# Side-chain swaps in a minibinder for glutamyl-tRNA amidotransferase

The target is glutamyl-tRNA amidotransferase from Candidatus Glassbacteria.

Target sequence: MSLEERVLEDLKNAMKARDELSTAVLRMLKSQLLLKKTEKDGSKELSDETVQQVFASYAKKIAEAIEQFKAGKREDLVSRHEAELKVIQRYLPEAAGEAEIKAVIEEVIQQTGASGPADMGKVMGQVMGRLKGRADGKLLNQIVRQRLAGN

Starting binder: NDPVDFFLRRFRRFVRQARSILRRARRRARRGDDDDDIEDDLDDVADLLAAAFDSFQPYFQALQ

This is the structural model for those sequences.
Amino acid sequence: MSLEERVLEDLKNAMKARDELSTAVLRMLKSQLLLKKTEKDGSKELSDETVQQVFASYAKKIAEAIEQFKAGKREDLVSRHEAELKVIQRYLPEAAGEAEIKAVIEEVIQQTGASGPADMGKVMGQVMGRLKGRADGKLLNQIVRQRLAGN
Amino acid sequence: NDPVDFFLRRFRRFVRQARSILRRARRRARRGDDDDDIEDDLDDVADLLAAAFDSFQPYFQALQ
């Protein structure tokens, strides 16, 4: 079952359950996917990667709005949009924690025999493949570089 | 900025897209395309307009 199909099924279930928050957010997510389809000559099926990119971009916009609402002391809007963000996060991969990131980096270094900055590309390639986009590439680059330079 | 600006930008984006799909449905009708394709376009317009109106729900609920 594709991610787009899962969103549509979850919308139907939320409507049957009379879950007003989930219904409103899922309808918004469906509409975001529709916007994406019309950018690309319409009617094309979206890959799961594209769906996640659309939802991640939308979640970033919600997070920015939350910060603005906090600055304006609109805690009522903060609470609502934090709840919307939780619904969106159901469809996004869980971010890798710091401990998992460091463990993967150490394992790759040991498996490759990496010892210095010249090994950077080899290590980064394998680390990014194992984490599969669950960590920021810029952050990973920083951690790996420090590790290879300092140890 | 102003919470209203956030909700207005969201609203306008959905309305703009609904207009685009209506233009496509009009072209399909002139072309004699299948009624199911035209009906799918009109269903998409209805969803986008519902999303546009729902975009203000959190703001209005917060006023109470």

Every structure and binding outcome here is a computed prediction, not an experimental measurement.

## F14Y, D44N and A62V

Binder F14 rests against target M28 and S31, binder D44 meets target L34, and binder A62 grazes target R74, D76 and L77. The candidate ranks about level with the start, which is kept. Y14 and N44 retain the old partners, and the larger V62 fits more closely against its own without evident benefit.

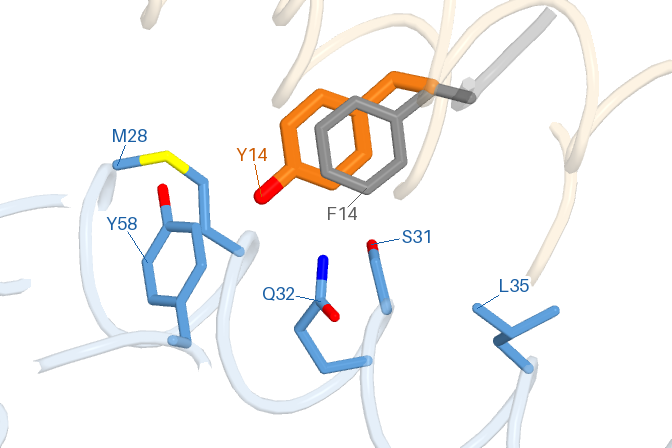
F14Y near target M28 and S31, with the old side chain gray, the new one orange and target residues blue. In every panel, a dashed line is a polar contact in that particular model; the discussion ignores those that don't recur across predictions.

## F6W, A51S and Q61D

On the binder's first helix, F6 lies against target A65, F69 and H81. On its second, A51 brushes target M28 and S31, and Q61 brushes target R80. The result is a large predicted gain, making this the best design so far.

W6 adds target I62 to the old contacts, S51 hydrogen-bonds to target S31, and D61 has no lasting partner. The broader ring and the new hydroxyl are both plausible contributors, though neither is tested alone.

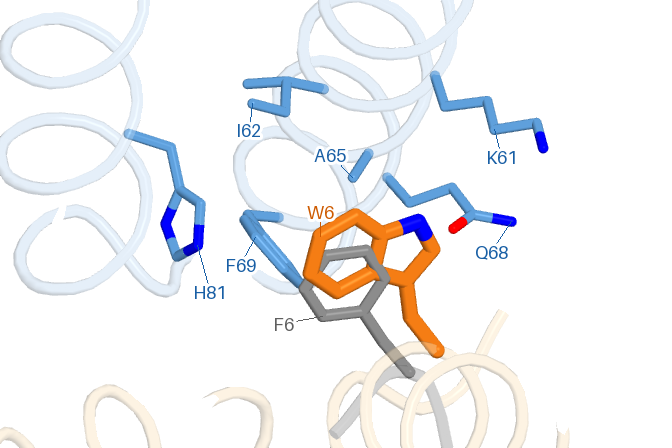
F6W among target I62, A65, F69 and H81.

## D44S and S51E

Binder D44 now touches target T38 and forms a salt bridge with target K44, while binder S51 bonds to target S31. This candidate ranks worse and is dropped. The binder docks differently, with S44 bonding to target S31 and E51 to target H81. E51 also lies near target E84, so repulsion may add to the cost of losing the original polar contacts.

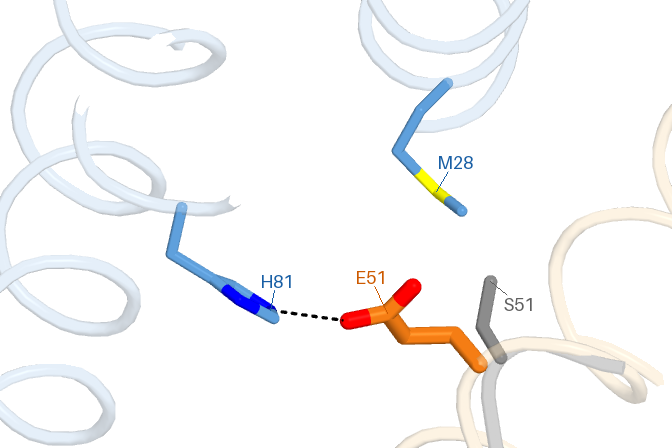
S51E with target M28 and H81, the old binder overlaid on the new pose.

## P3A and R13Q

Binder P3 sits against target F69 and L77, and binder R13 lies near the similarly positive target K61. The pair makes a far poorer predicted binder and is discarded. No reliable placement emerges. Trimming proline's nonpolar ring could matter, as could losing the arginine, however awkward its neighbor looks.

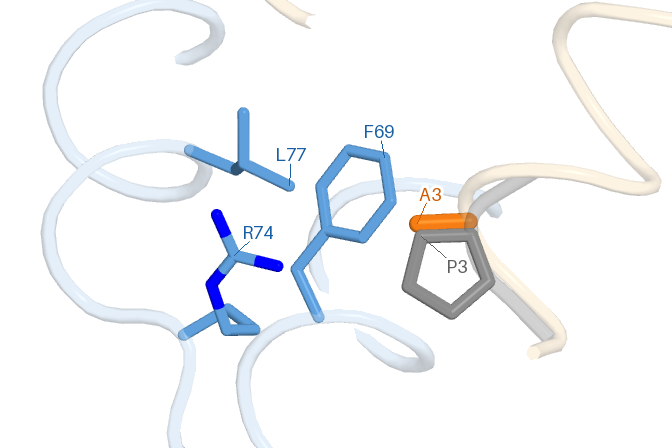
P3A beside target F69, R74 and L77.

## R10Q, F14L and S55A

Binder R10 hydrogen-bonds to target Y58, and binder F14 covers target M28, S31 and L35. Binder S55 only skims target M28. The swaps bring a predicted loss and are not kept.

Q10 bonds to target Q32, L14 loses target S31, and A55 changes little. The binder shifts, taking its W6 off target I62 and A65, which may explain more than the local changes do.

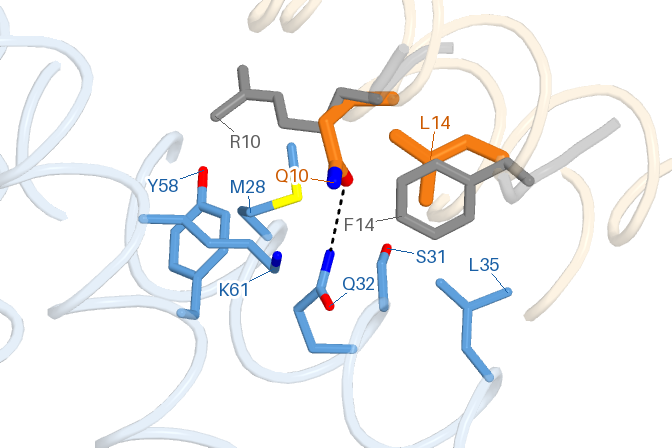
F14L and R10Q near target M28, S31, Q32, L35 and Y58.

## R13K, L42A and S55A

Binder R13 neighbors target K61, binder L42 has no regular partner on the target, and binder S55 grazes target M28. The candidate ranks far worse and is set aside. Its docking is too uncertain to interpret, although lysine preserves the charge at position 13.

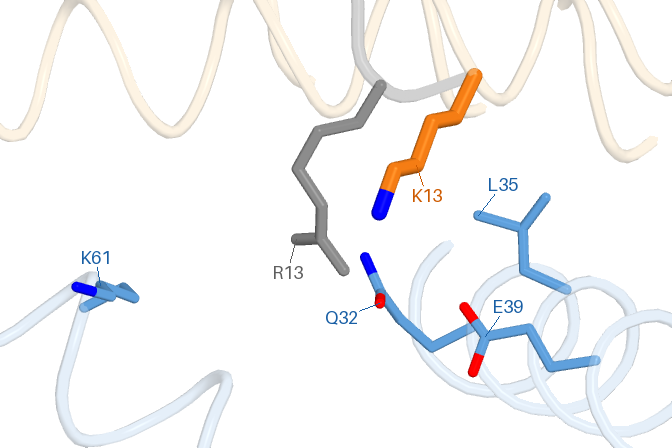
R13K with target Q32, L35, E39 and K61.

## P3I, R12I and R26E

Of these binder residues, only P3 consistently touches the target, at F69 and L77. A large predicted loss follows, so the swaps are abandoned.

I3 keeps only target F69, while I12 and E26 stay clear of the interface. Binder Q17 and I21 lose contacts with target T38. Branched isoleucine may seat the helix differently from compact proline, but the other swaps also make the binder less positive.

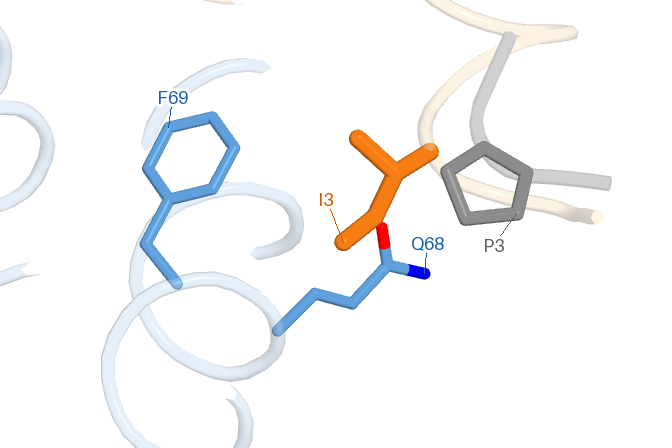
P3I near target Q68 and F69, the old binder overlaid on the new pose.

## R13L, Q17E and L48D

Binder R13 is close to target K61. Binder Q17 touches target L35 and hydrogen-bonds to target T38, and binder L48 leans on target L34. This is a much poorer predicted binder, and it goes no further. It has no dependable pose. Placing two carboxylates beside the target's leucines is probably costly, since charged groups resist leaving water.

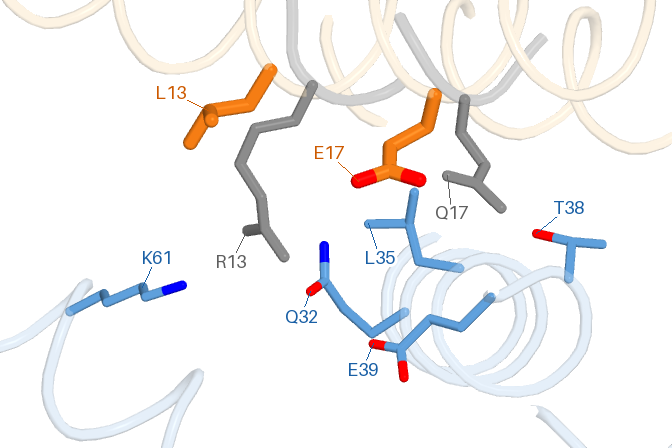
Q17E and R13L near target L35, T38 and K61, the variant overlaid on the earlier pose.

## R13K and S55A

Binder R13, near target K61, and binder S55, at the edge of target M28, now change while binder L42 stays. The candidate ranks far worse and is rejected.

K13 settles against target L35, and the binder moves, pulling its P3 off target F69 and L77. S55A also appears in a milder loss above, so suspicion falls on replacing arginine, whose broad guanidinium group lysine cannot mimic. The evidence remains indirect.

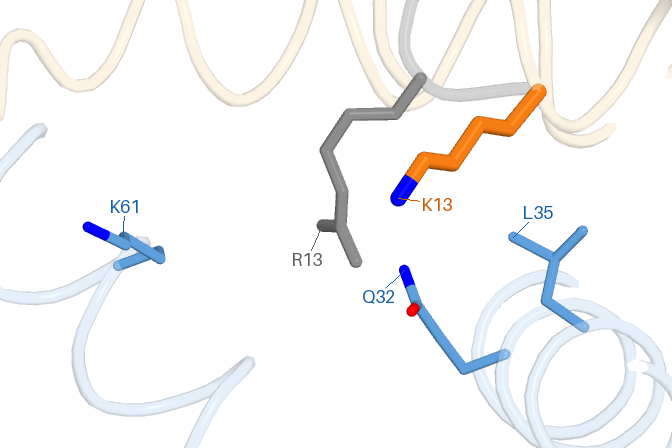
R13K beside target Q32, L35 and K61.

## R9K and D54K

Binder R9 just reaches target Q68, and binder D54 lightly meets target R27 and M28. The predicted loss is large, and neither swap stays. The binder finds no convincing position. A likely cause is the charge reversal, which puts a lysine near the target's positive R27.

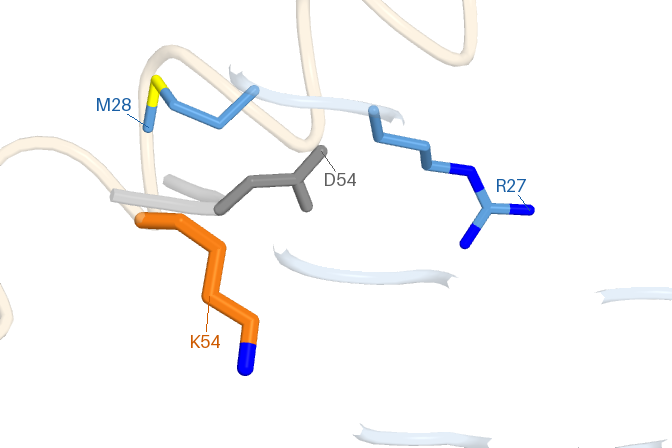
D54K next to target R27 and M28.

## Q17L and P58A

Binder Q17 contacts target L35 and T38, hydrogen-bonding to the latter, and binder P58 rests on target R80. The candidate ranks far better and becomes the best design so far.

L17 spans target L34, L35 and T38, a largely nonpolar patch, while A58 makes no lasting contact. The pose adjusts, moving binder W6 from target A65 and F69 toward target Y58. Leucine suits its patch, but removing a proline may also let the second helix form more regularly.

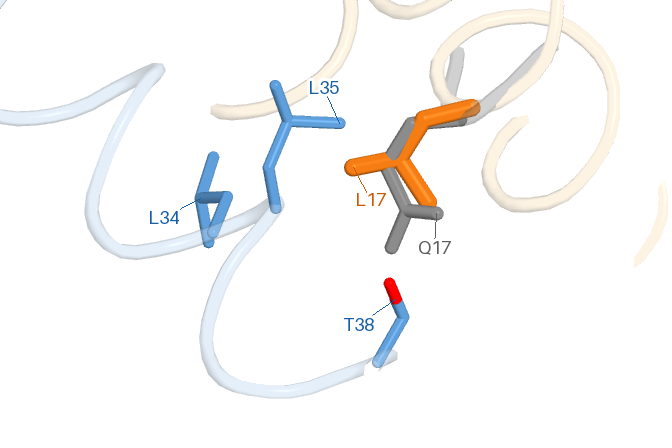
Q17L against target L34, L35 and T38, the old binder overlaid on the new pose.

## L17F, A50T and D61E

Binder L17 covers target L34, L35 and T38, and binder A50 touches target R27. Binder D61 now has a backbone hydrogen bond with target R74 and a salt bridge with target R80. These swaps make a poorer predicted binder and are left behind.

All three new residues keep those partners, but binder S51 loses a hydrogen bond to the backbone of target R27. The bulkier threonine beside S51 might be responsible.

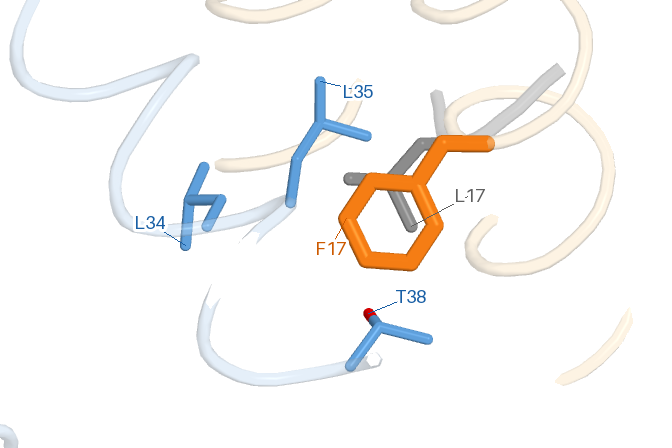
L17F against target L34, L35 and T38.

## D2P, R10Q and F14L

Binder D2, ahead of the first helix, skims target Q68. Binder R10 touches target M28, and binder F14 spans target M28, S31 and L35. The ranking is essentially unchanged, so the best design so far stands.

P2 has no steady partner, Q10 bonds to target Q32, and L14 keeps only target L35. R10Q and F14L earlier accompanied a loss, so their effect may depend on the pose or the accompanying swaps.

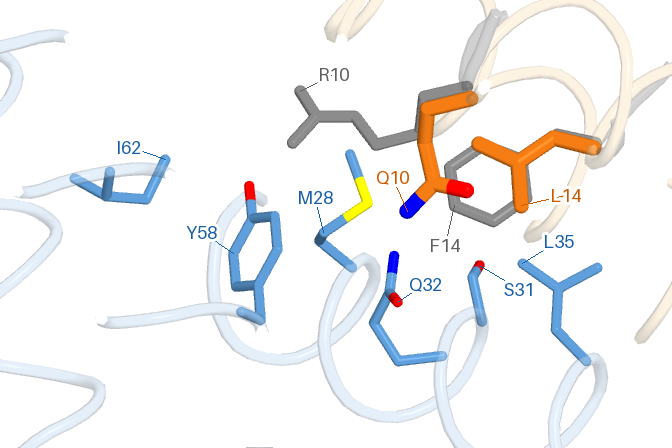
F14L and R10Q near target M28, S31, Q32 and L35.

## F7Y, R10L and L17K

Binder F7 lies against target F69 and H81, binder R10 against target M28, and binder L17 against target L34, L35 and T38. There is no clear predicted gain or loss, and the swaps are not adopted.

Y7 hydrogen-bonds to target H81, and L10 makes only glancing contacts. K17 touches target L35 and bonds to the backbone of target K37. New polar contacts may offset the lost packing, including a salt bridge from binder R27 to target E39 that appears as binder R13 loses its own.

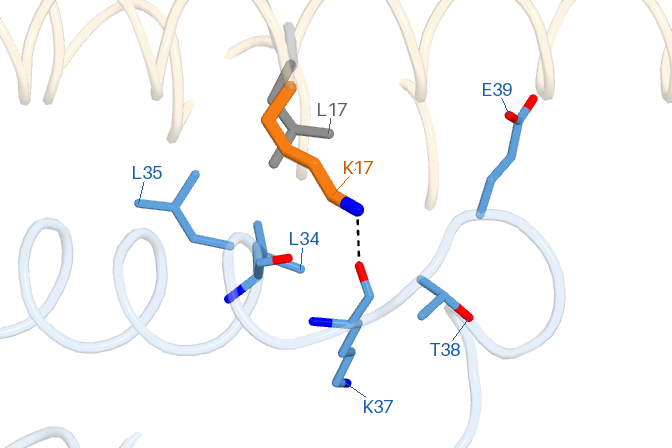
L17K with target L34, L35, K37 and T38.

## R10A and L17Q

Binder R10 rests on target M28, and binder L17, on the patch around target L35, reverts to glutamine. The candidate ranks about the same and is not carried forward.

A10 loses contact, while Q17 touches target L35 and bonds to the backbone of target L34. Neither old side chain seems essential here, which suggests that P58A contributed to the earlier gain.

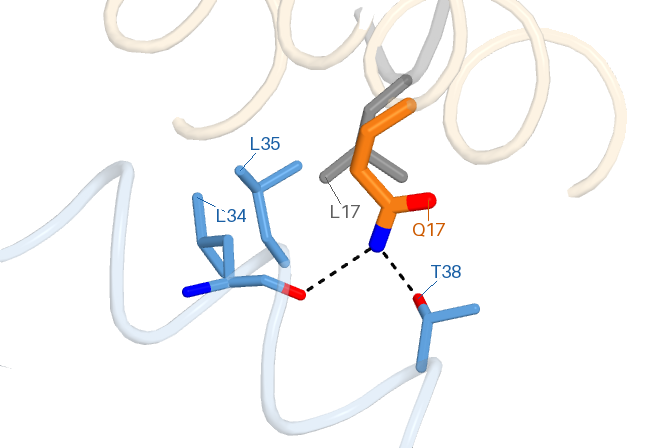
L17Q beside target L34, L35 and T38.

## R10Y, D47L and D61N

Binder R10 touches target M28. Binder D47 forms salt bridges with target R27 and K30, and binder D61 forms one with target R80. The candidate ranks far worse and is discarded. No trustworthy complex is predicted. Since position 10 accepts several other residues, losing both acids is the likelier cause, though a clash from tyrosine remains possible.

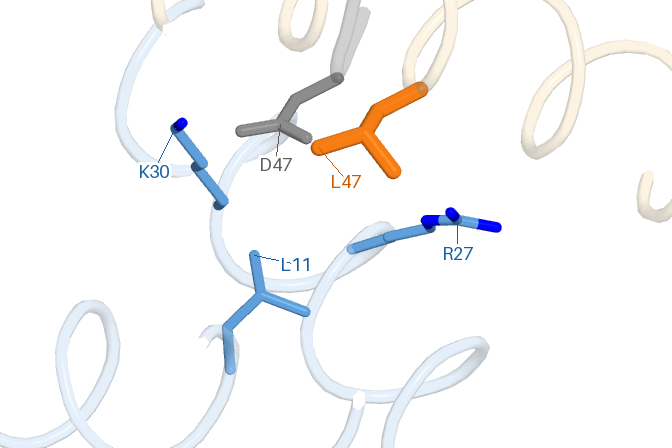
D47L near target L11, R27 and K30.

## The resulting design

The best design overall carries F6W, Q17L, A51S, P58A and Q61D. It ranks far better than the start, with a confidently predicted interface.

Final binder: NDPVDWFLRRFRRFVRLARSILRRARRRARRGDDDDDIEDDLDDVADLLASAFDSFQAYFDALQ

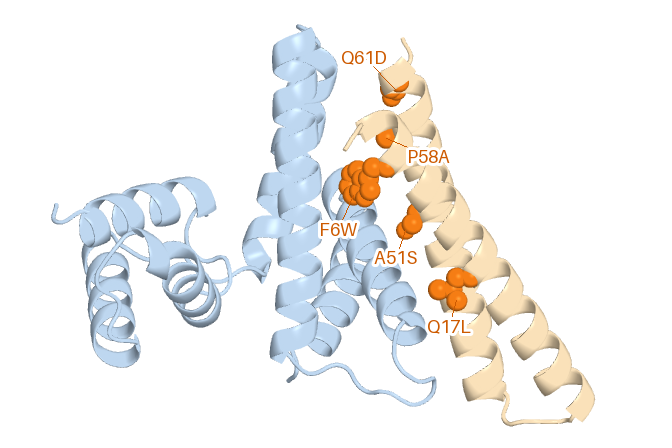
The final complex, with the target pale blue, the binder pale orange and side chains that differ from the start as orange spheres.

## What this target wants

The predictions favor a largely nonpolar face on the binder's first helix. Compact P3 and aromatic W6 and F7 cover the target surface formed by Y58, I62, A65, F69 and H81. Binder F14, L17 and L48 cover the target helix from M28 to T38. Binder positions 10, 14 and 17 tolerate some variety. Binder R13, which finally pairs with target E39, is best retained, since every candidate replacing it ranks far worse, though always with other swaps.

On the second helix, the predictions favor acids at binder positions 44, 47 and 61, facing target K30, R27 and R80. They also favor a small hydrogen-bonding serine at binder position 51, beside target S31, and probably alanine over proline at 58.

Changes to avoid, each judged only in combination, are removing those acids, placing positive charge near target R27, putting acids against the target's leucines and enlarging binder residues 50 or 51.